User: A binder for the SPX domain-containing protein from leotiomyceta has to cover a long helical surface where greasy side chains lie among charged and polar ones. How does it bury the former while leaving the latter a partner or access to water?

Target: MKFGEQLRSSMIKDYFWHYIAYEDLKDALKTEYVTEPTPANPKPDRKPWTEADERRFVALLESELDKVATFQSLKSKEIIQRIKASEQEVNHVVARLEIPASDSRRAAERPTDEDFLLLEADLSDIIADVHDLAKFTQLNYTGFQKIIKKHDVSLLGVSWVSALTSHRNKQGGI

Starting minibinder: MTKAELLKYFIRKVSEAFDFILWFIDNNDDDDDDDDDDDVVYIVGLDFIISLAEKVLEFLRELREDLRD

Backbone model:
Amino acid sequence: MKFGEQLRSSMIKDYFWHYIAYEDLKDALKTEYVTEPTPANPKPDRKPWTEADERRFVALLESELDKVATFQSLKSKEIIQRIKASEQEVNHVVARLEIPASDSRRAAERPTDEDFLLLEADLSDIIADVHDLAKFTQLNYTGFQKIIKKHDVSLLGVSWVSALTSHRNKQGGI
Amino acid sequence: MTKAELLKYFIRKVSEAFDFILWFIDNNDDDDDDDDDDDVVYIVGLDFIISLAEKVLEFLRELREDLRD
Repeated sequence: MKFGEQLRSSMIKDYFWHYIAYEDLKDALKTEYVTEPTPANPKPDRKPWTEADERRFVALLESELDKVATFQSLKSKEIIQRIKASEQEVNHVVARLEIPASDSRRAAERPTDEDFLLLEADLSDIIADVHDLAKFTQLNYTGFQKIIKKHDVSLLGVSWVSALTSHRNKQGGI
Repeated sequence: MTKAELLKYFIRKVSEAFDFILWFIDNNDDDDDDDDDDDVVYIVGLDFIISLAEKVLEFLRELREDLRD
């Protein structure tokens, strides 16, 4: 299955605008055809990848990396604040749990089922959001790996020519 | 350790682990083509945090059940 389809089907809807723009990056790796396709020549050569093309692609890639990293940071900071708030409430509930059941003057201060149920709900929501953030990170990581590999395949074409030249020189130098 | 002490221990560990992940990300923005490694550490760290947070839920439920005695 193509990754672009996997990304669209698996993405977390609430994070839609923050994901890698995978199709745009793929399109940025394509150069124009040297000549227009015709029925007689339906797959003409593409223009070679230039230094200007490389600079433009690197700028786009860096912009997408920054976009994804910014959202990861903002969401992580939101989640840690919720964790720290839950930790404070746990400490409050535990302190109230230490009130002896025999202390009738303070019986109303002891924690109830509701105190625990609210904490359990908060923790369940945090776990779901951490899981979603991990999935978001994994999908974007895969997307960036695939884009970098597509870019590097183009460079291997250039390196293949360089390696062939080096190999010929090594054999002929005797 | 009592259930209450374990609850406090694990919720603190969740907080500490997440603080470390945030520190790690903020301090590893170097560009030596190792961005992929940072994402792997982040994902593994988030999975560990989930495991710790599930322990917190376990102890919360056990303490709530103890109230019904």

Model: The 69-residue binder lays two helices along that surface. The first follows the target from Ser76 to Val94, and the second spans target Thr112 to Tyr141. All structures and outcomes here come from computational predictions of the interface, not from measurements. Each round edits the incumbent, the best design so far.

User: What does p.Leu7Gln + p.Arg12Asp do?

Model: Predicted affinity decreases sharply. In the binder's first helix, Leu7 rests against target Val90, whereas Gln7 only grazes target Leu97. Asp12 loses the arginine's faint contact with target Glu87, and the salt bridge from binder Asp19 to target Lys84 also disappears. Lost nonpolar cover and added negative charge may both contribute. The starting design remains the incumbent.

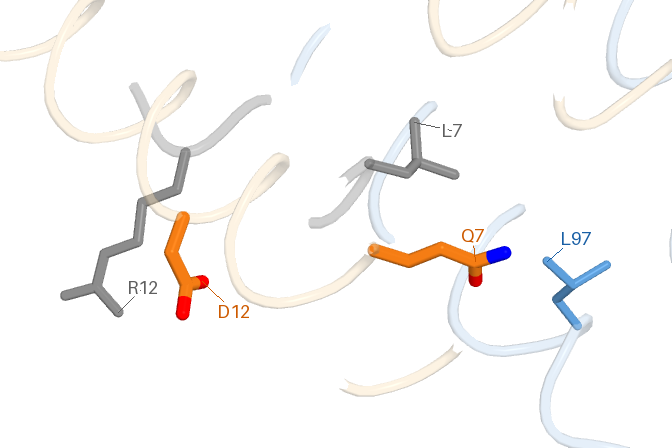
Edits p.Leu7Gln + p.Arg12Asp near target Leu97, with the old binder overlaid on the new pose, old side chains gray, new ones orange and target residues blue. These views use one predicted model apiece and draw its polar contacts as dashes; the discussion ignores those that don't recur across predictions.

User: And p.Ile11His + p.Leu57Thr?

Model: The pair is computed to be strongly unfavorable. Binder Ile11 normally covers target Glu87 and Val90, while binder Leu57 meets target Glu120, Leu123 and Ile127. The variant cannot be placed reliably, so its contacts are unknown. Making a greasy position more polar on each helix plausibly undermines both.

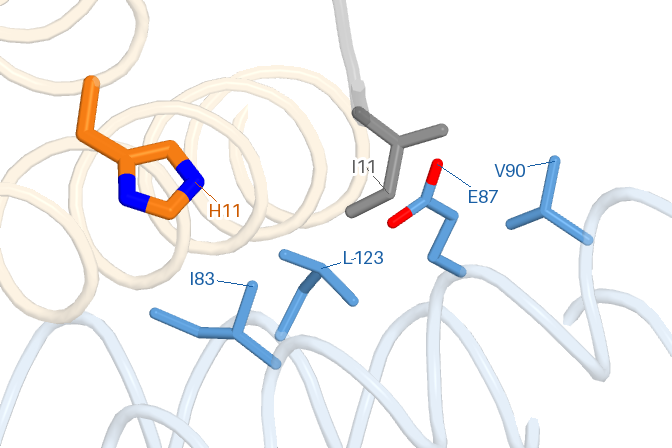
Edit p.Ile11His, overlaid on the earlier design's pose, with target Ile83, Glu87, Val90 and Leu123.

User: How about p.Lys8Gln + p.Asp38Leu?

Model: Predicted affinity increases, and both edits enter the incumbent. Gln8 keeps the lysine's contact with target Val94, and its amide adds a hydrogen bond to target Asn91. Binder position 38 has no consistent target contact before or after. Elsewhere, binder Arg68 gains a salt bridge to target Asp113. The hydrogen bond is an attractive explanation, but neither edit is tested alone.

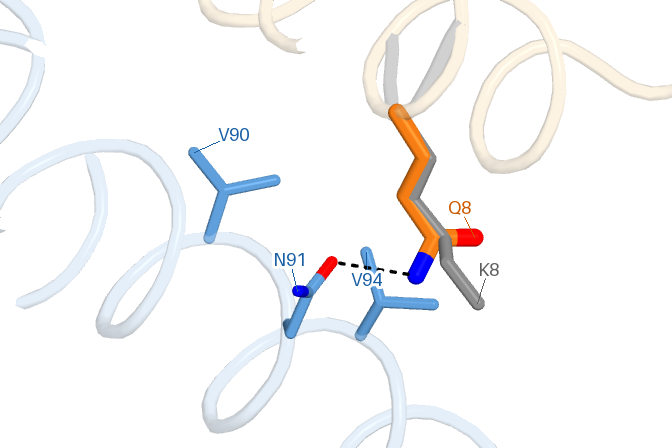
Edit p.Lys8Gln with target Val90, Asn91 and Val94.

User: What comes of p.Val14Ala + p.Leu22Asn + p.Arg61Ser?

Model: Predicted affinity is lower, so the edits are dropped. Binder Val14 sits against target Ile83, binder Leu22 against target Ser76 and Ile80, and binder Arg61 pairs with target Glu120. Their replacements merely brush target Ile83, Ser76 and Glu120, respectively. Thinner packing probably matters, as may the lost salt bridges, including one between binder Arg12 and target Glu87.

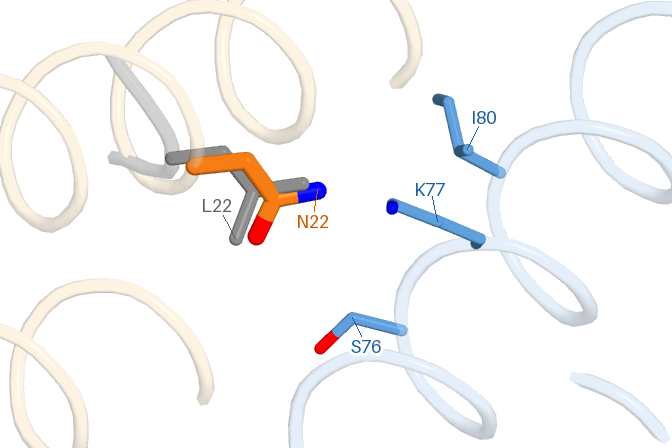
Edit p.Leu22Asn with target Ser76, Lys77 and Ile80.

User: What about p.Asp19Gln + p.Val40Ala?

Model: Predicted affinity is essentially unchanged, and the incumbent stays. Gln19 trades the salt bridge with target Lys84 for a hydrogen bond and leans on target Ile80, perhaps an even exchange. Ala40 gives up only a marginal contact with target Tyr141.

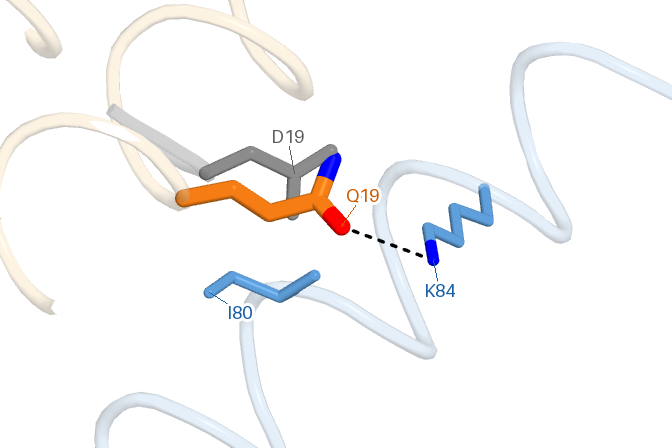
Edit p.Asp19Gln with target Ile80 and Lys84.

User: How does p.Ile11Val + p.Ser15Asp fare?

Model: This round is predicted to be harmful. Val11, one carbon smaller, still meets target Glu87 and Val90 but no longer Ser86. Where the serine made only light contact, Asp15 forms a salt bridge with target Lys84, yet it also lies near the negative target Glu87. Repulsion, reduced packing or both may outweigh the new pairing.

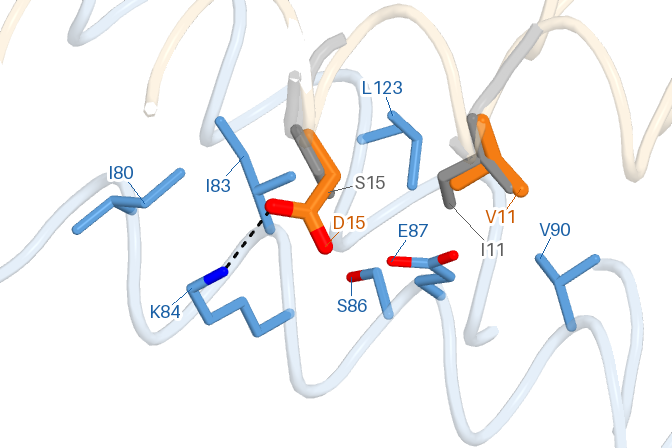
Edits p.Ile11Val + p.Ser15Asp with target residues including Lys84, Ser86, Glu87 and Val90.

User: And p.Ala4Pro + p.Asp19Gln + p.Asp35Pro?

Model: Predicted affinity is higher, and all three edits are carried forward. Pro4 touches target Val94 as alanine did, and binder position 35 still has no stable target contact. Gln19 exchanges the salt bridge to target Lys84 for packing against target Ile80. Binder Ser15 now settles on target Ile83, and binder Tyr42 on target Gln72, hydrogen bonding to its backbone. Since p.Asp19Gln appears earlier in a neutral pair, the prolines may contribute by restricting the backbone, though nothing isolates them.

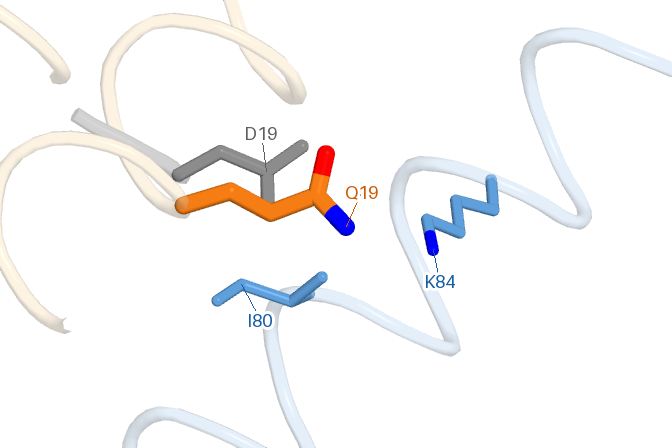
Edit p.Asp19Gln beside target Ile80 and Lys84.

User: What happens with p.Leu22His + p.Asn28Pro + p.Asp39His?

Model: The set is predicted to be harmless but no improvement, and is not kept. His22 hydrogen bonds to target Ser76 while giving up the leucine's contact with target Ile80. His39 reaches target Thr137 and Gln138 as well as Tyr141, and binder position 28 stays off the interface. Binder Tyr42 loses its bond to target Gln72, so gains and losses may cancel.

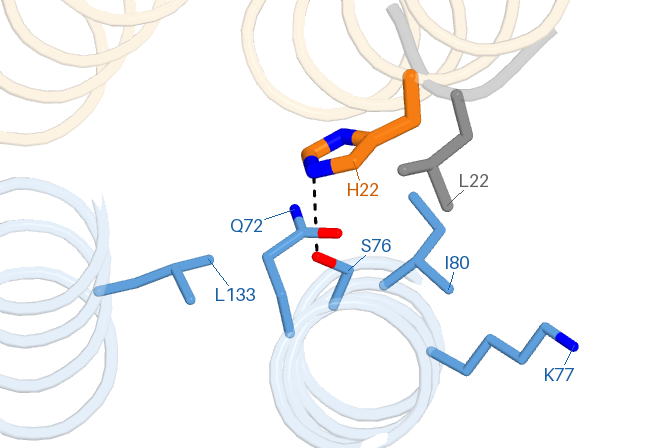
Edit p.Leu22His with target Gln72, Ser76, Lys77, Ile80 and Leu133.

User: What is the effect of p.Ile50Leu + p.Arg64Asn?

Model: Predicted affinity is much lower. Leu50 retains target Val130 and His131 and adds Ile127. Binder Arg64 stretches across target Asp113, Phe116 and Leu117 and forms a salt bridge with Glu120. The shorter, neutral Asn64 hydrogen bonds to target Asp113 and touches Phe116, but loses Leu117 and Glu120. That loss seems the likelier cause, although the altered branching at binder position 50 could also count.

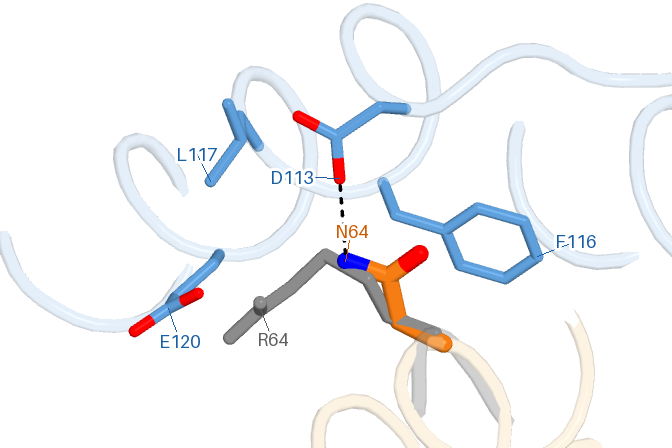
Edit p.Arg64Asn with target Asp113, Phe116, Leu117 and Glu120.

User: And p.Asp26Glu + p.Arg61Lys?

Model: Predicted affinity holds about level, leaving the incumbent in place. Glu26 just reaches target Ser73 and Lys77, where aspartate had no lasting contact. Lys61 still lies against target Glu120 but lacks the arginine's salt bridge, suggesting that this particular bridge is dispensable.

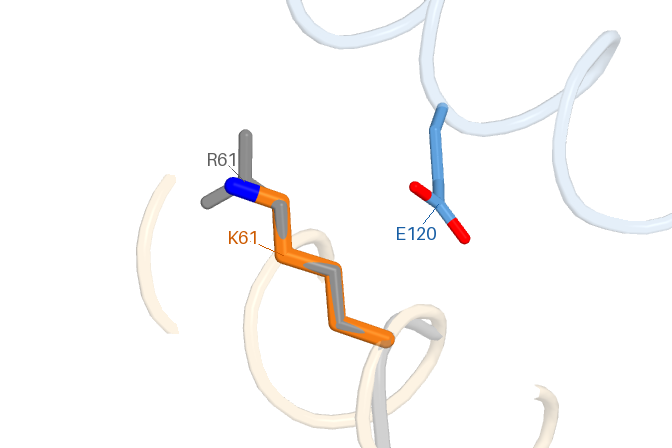
Edit p.Arg61Lys with target Glu120.

User: How about p.Tyr42Ser + p.Ile43Gln + p.Arg64Thr?

Model: Predicted affinity decreases greatly. In the incumbent, Tyr42 hydrogen bonds to target Ser76 and the Gln72 backbone while lying against Leu133 and Thr137. Binder Ile43 covers target Thr137 and Gln138, and binder Arg64 pairs with target Glu120. The variant has no trustworthy placement, but serine and threonine are presumably too short to do the same jobs.

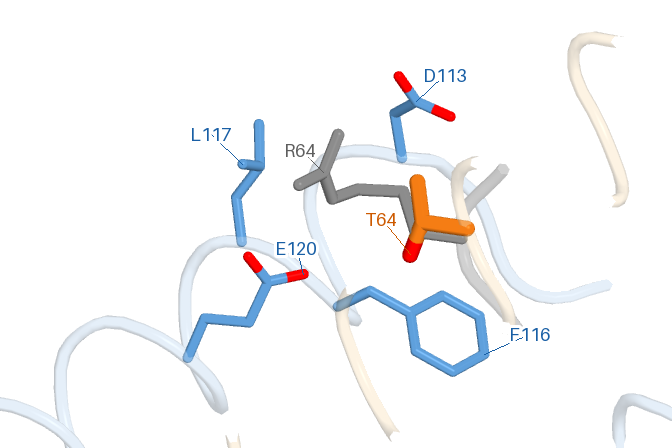
Edit p.Arg64Thr, overlaid on the earlier design's pose, with target Asp113, Phe116, Leu117 and Glu120.

User: What does p.Phe18Met + p.Leu57Trp do?

Model: It is computed to be unfavorable. Met18 meets the same target residues as phenylalanine, namely Ser76, Ile79, Ile80 and Ile83, and Trp57 stays on target Glu120, so these contacts do not explain the result. The fit may shift, since binder Ser15 leaves target Ile83 and binder Tyr42 loses its bond to target Gln72.

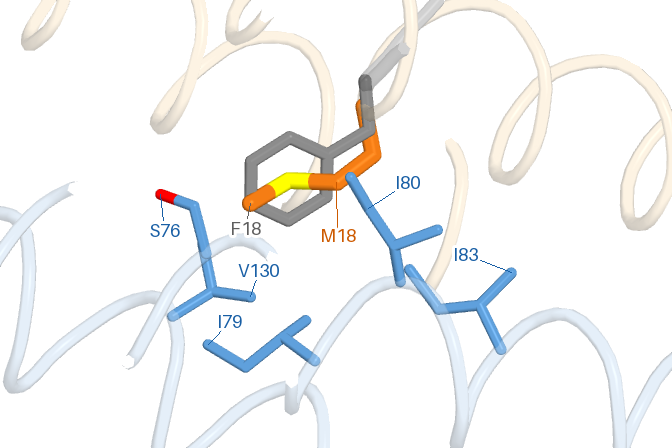
Edit p.Phe18Met with target Ser76, Ile79, Ile80, Ile83 and Val130.

User: What about p.Ile43Leu + p.Leu67Ile + p.Arg68Lys?

Model: These edits are computed to be neutral and are not adopted. Leu43 keeps target Thr137 and swaps Gln138 for Ala134. Ile67 preserves the contacts with target Thr112 and Phe116, and Lys68 the salt bridge with target Asp113. Similar size and chemistry appear sufficient here.

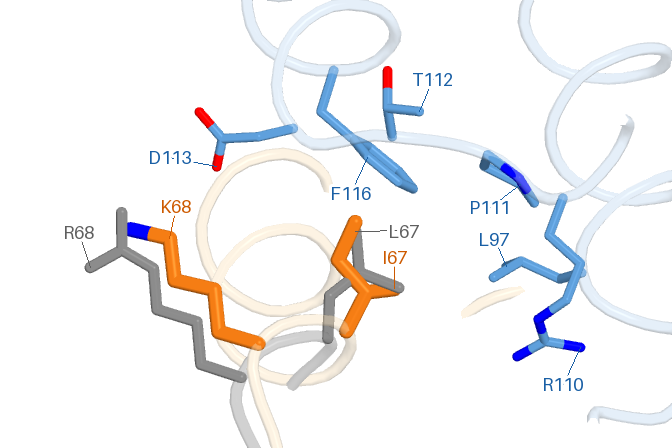
Edits p.Leu67Ile + p.Arg68Lys with target residues including Thr112, Asp113 and Phe116.

User: And p.Leu46Lys + p.Ile50Val + p.Leu60Asn?

Model: The combination is predicted to be very harmful. Lys46 brings a charge to target Val130 and Ala134 and loses Leu133. Val50 touches target Ile127 instead of Val130 and His131. Binder Leu60 nestles among target Phe116, Leu119, Glu120 and Leu123, whereas Asn60 retains only Phe116, with a hydrogen bond to its backbone. Polar groups probably pay dearly for shedding water along this greasy stretch.

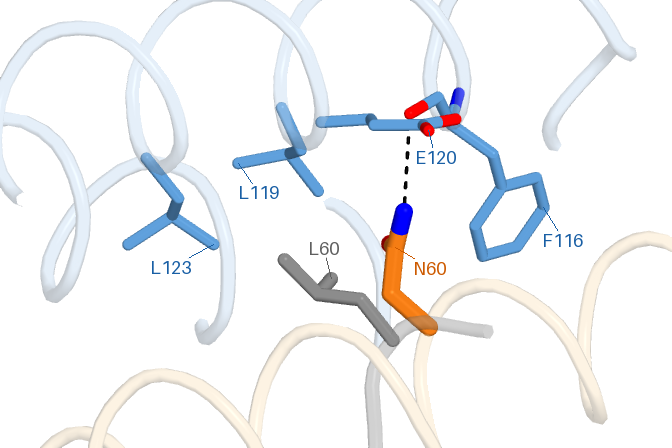
Edit p.Leu60Asn with target Phe116, Leu119, Glu120 and Leu123.

User: How does p.Ile11Val + p.Leu60Ala + p.Leu67Ala turn out?

Model: Predicted affinity decreases. Val11 again loses target Ser86. Ala60 only skims target Phe116, Leu119 and Glu120, while Ala67 leaves target Thr112 and scarcely reaches Leu97 and Phe116. All three remain nonpolar, which suggests that side-chain volume matters too.

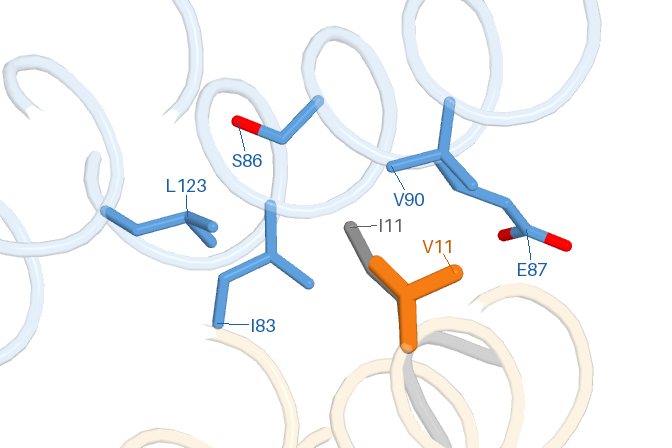
Edit p.Ile11Val with target Ile83, Ser86, Glu87, Val90 and Leu123.

User: What comes of p.Arg12His + p.Glu54Met?

Model: Predicted affinity is about the same, so the incumbent stands. His12 replaces the salt bridge to target Glu87 with a hydrogen bond, and Met54 rests on target Ile127, which the glutamate hardly reached. Either both edits matter little or they offset each other.

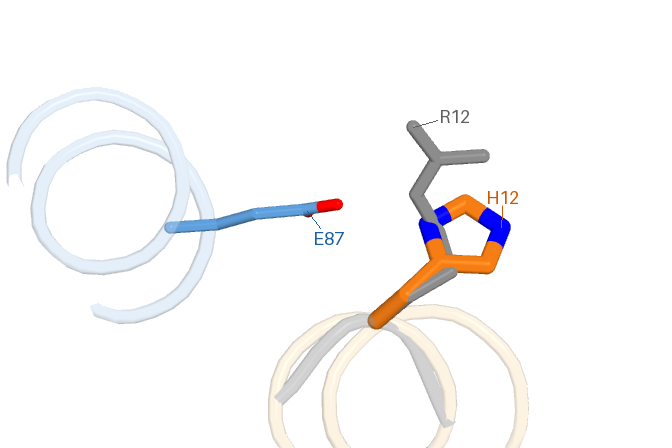
Edit p.Arg12His with target Glu87.

User: And p.Asp39His + p.Leu60Phe + p.Leu67Phe?

Model: Predicted affinity is far lower. His39 adds target Thr137 and Gln138, as it does in an earlier neutral round, so suspicion falls on the phenylalanines. Phe60 loses target Leu123, and Phe67 keeps target Phe116 but moves from Thr112 to Leu97, Arg110 and Pro111. The rigid rings may seat the helix less well despite their larger surface.

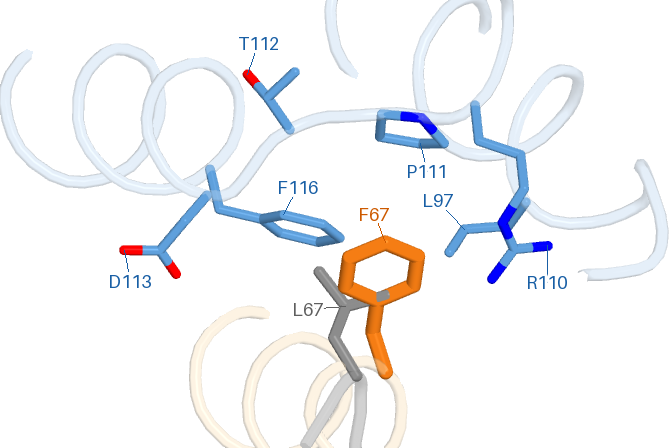
Edit p.Leu67Phe with target Leu97, Arg110, Pro111, Thr112, Asp113 and Phe116.

User: Which design is best overall?

Model: It is the incumbent carrying p.Ala4Pro + p.Lys8Gln + p.Asp19Gln + p.Asp35Pro + p.Asp38Leu. Its predicted affinity is much higher than the starting design's, and its interface is modelled with confidence.

Final sequence: MTKPELLQYFIRKVSEAFQFILWFIDNNDDDDDDPDDLDVVYIVGLDFIISLAEKVLEFLRELREDLRD

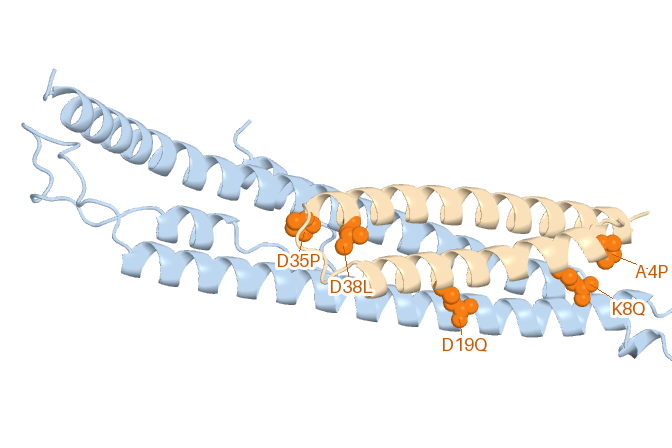
The final complex, with the target pale blue, the binder pale orange and side chains that differ from the start as orange spheres.

User: So what does this target want from a binder?

Model: The predictions favor a well-fitted nonpolar face on both helices, although grouped edits make each position's role an inference. On the first helix, binder Leu7, Ile11, Val14 and Phe18 cover the target's Ile79, Ile80, Ile83 and Val90. On the second, binder Leu46, Ile50, Leu60 and Leu67 supply medium-sized aliphatic side chains along the target from Phe116 to Ala134.

Around that face, the favored designs keep a tyrosine at binder position 42 to reach target Gln72 and Ser76, and a long, positive Arg64 for target Glu120. They also carry glutamines at binder positions 8 and 19, prolines at 4 and 35, and leucine at 38. Binder positions 12, 43, 61 and 68 appear to tolerate replacements that preserve similar contacts.

The predictions argue against shrinking the nonpolar side chains or making them polar, putting aromatic rings at binder positions 60 and 67 together, shortening binder Arg64, and placing an acid beside target Glu87.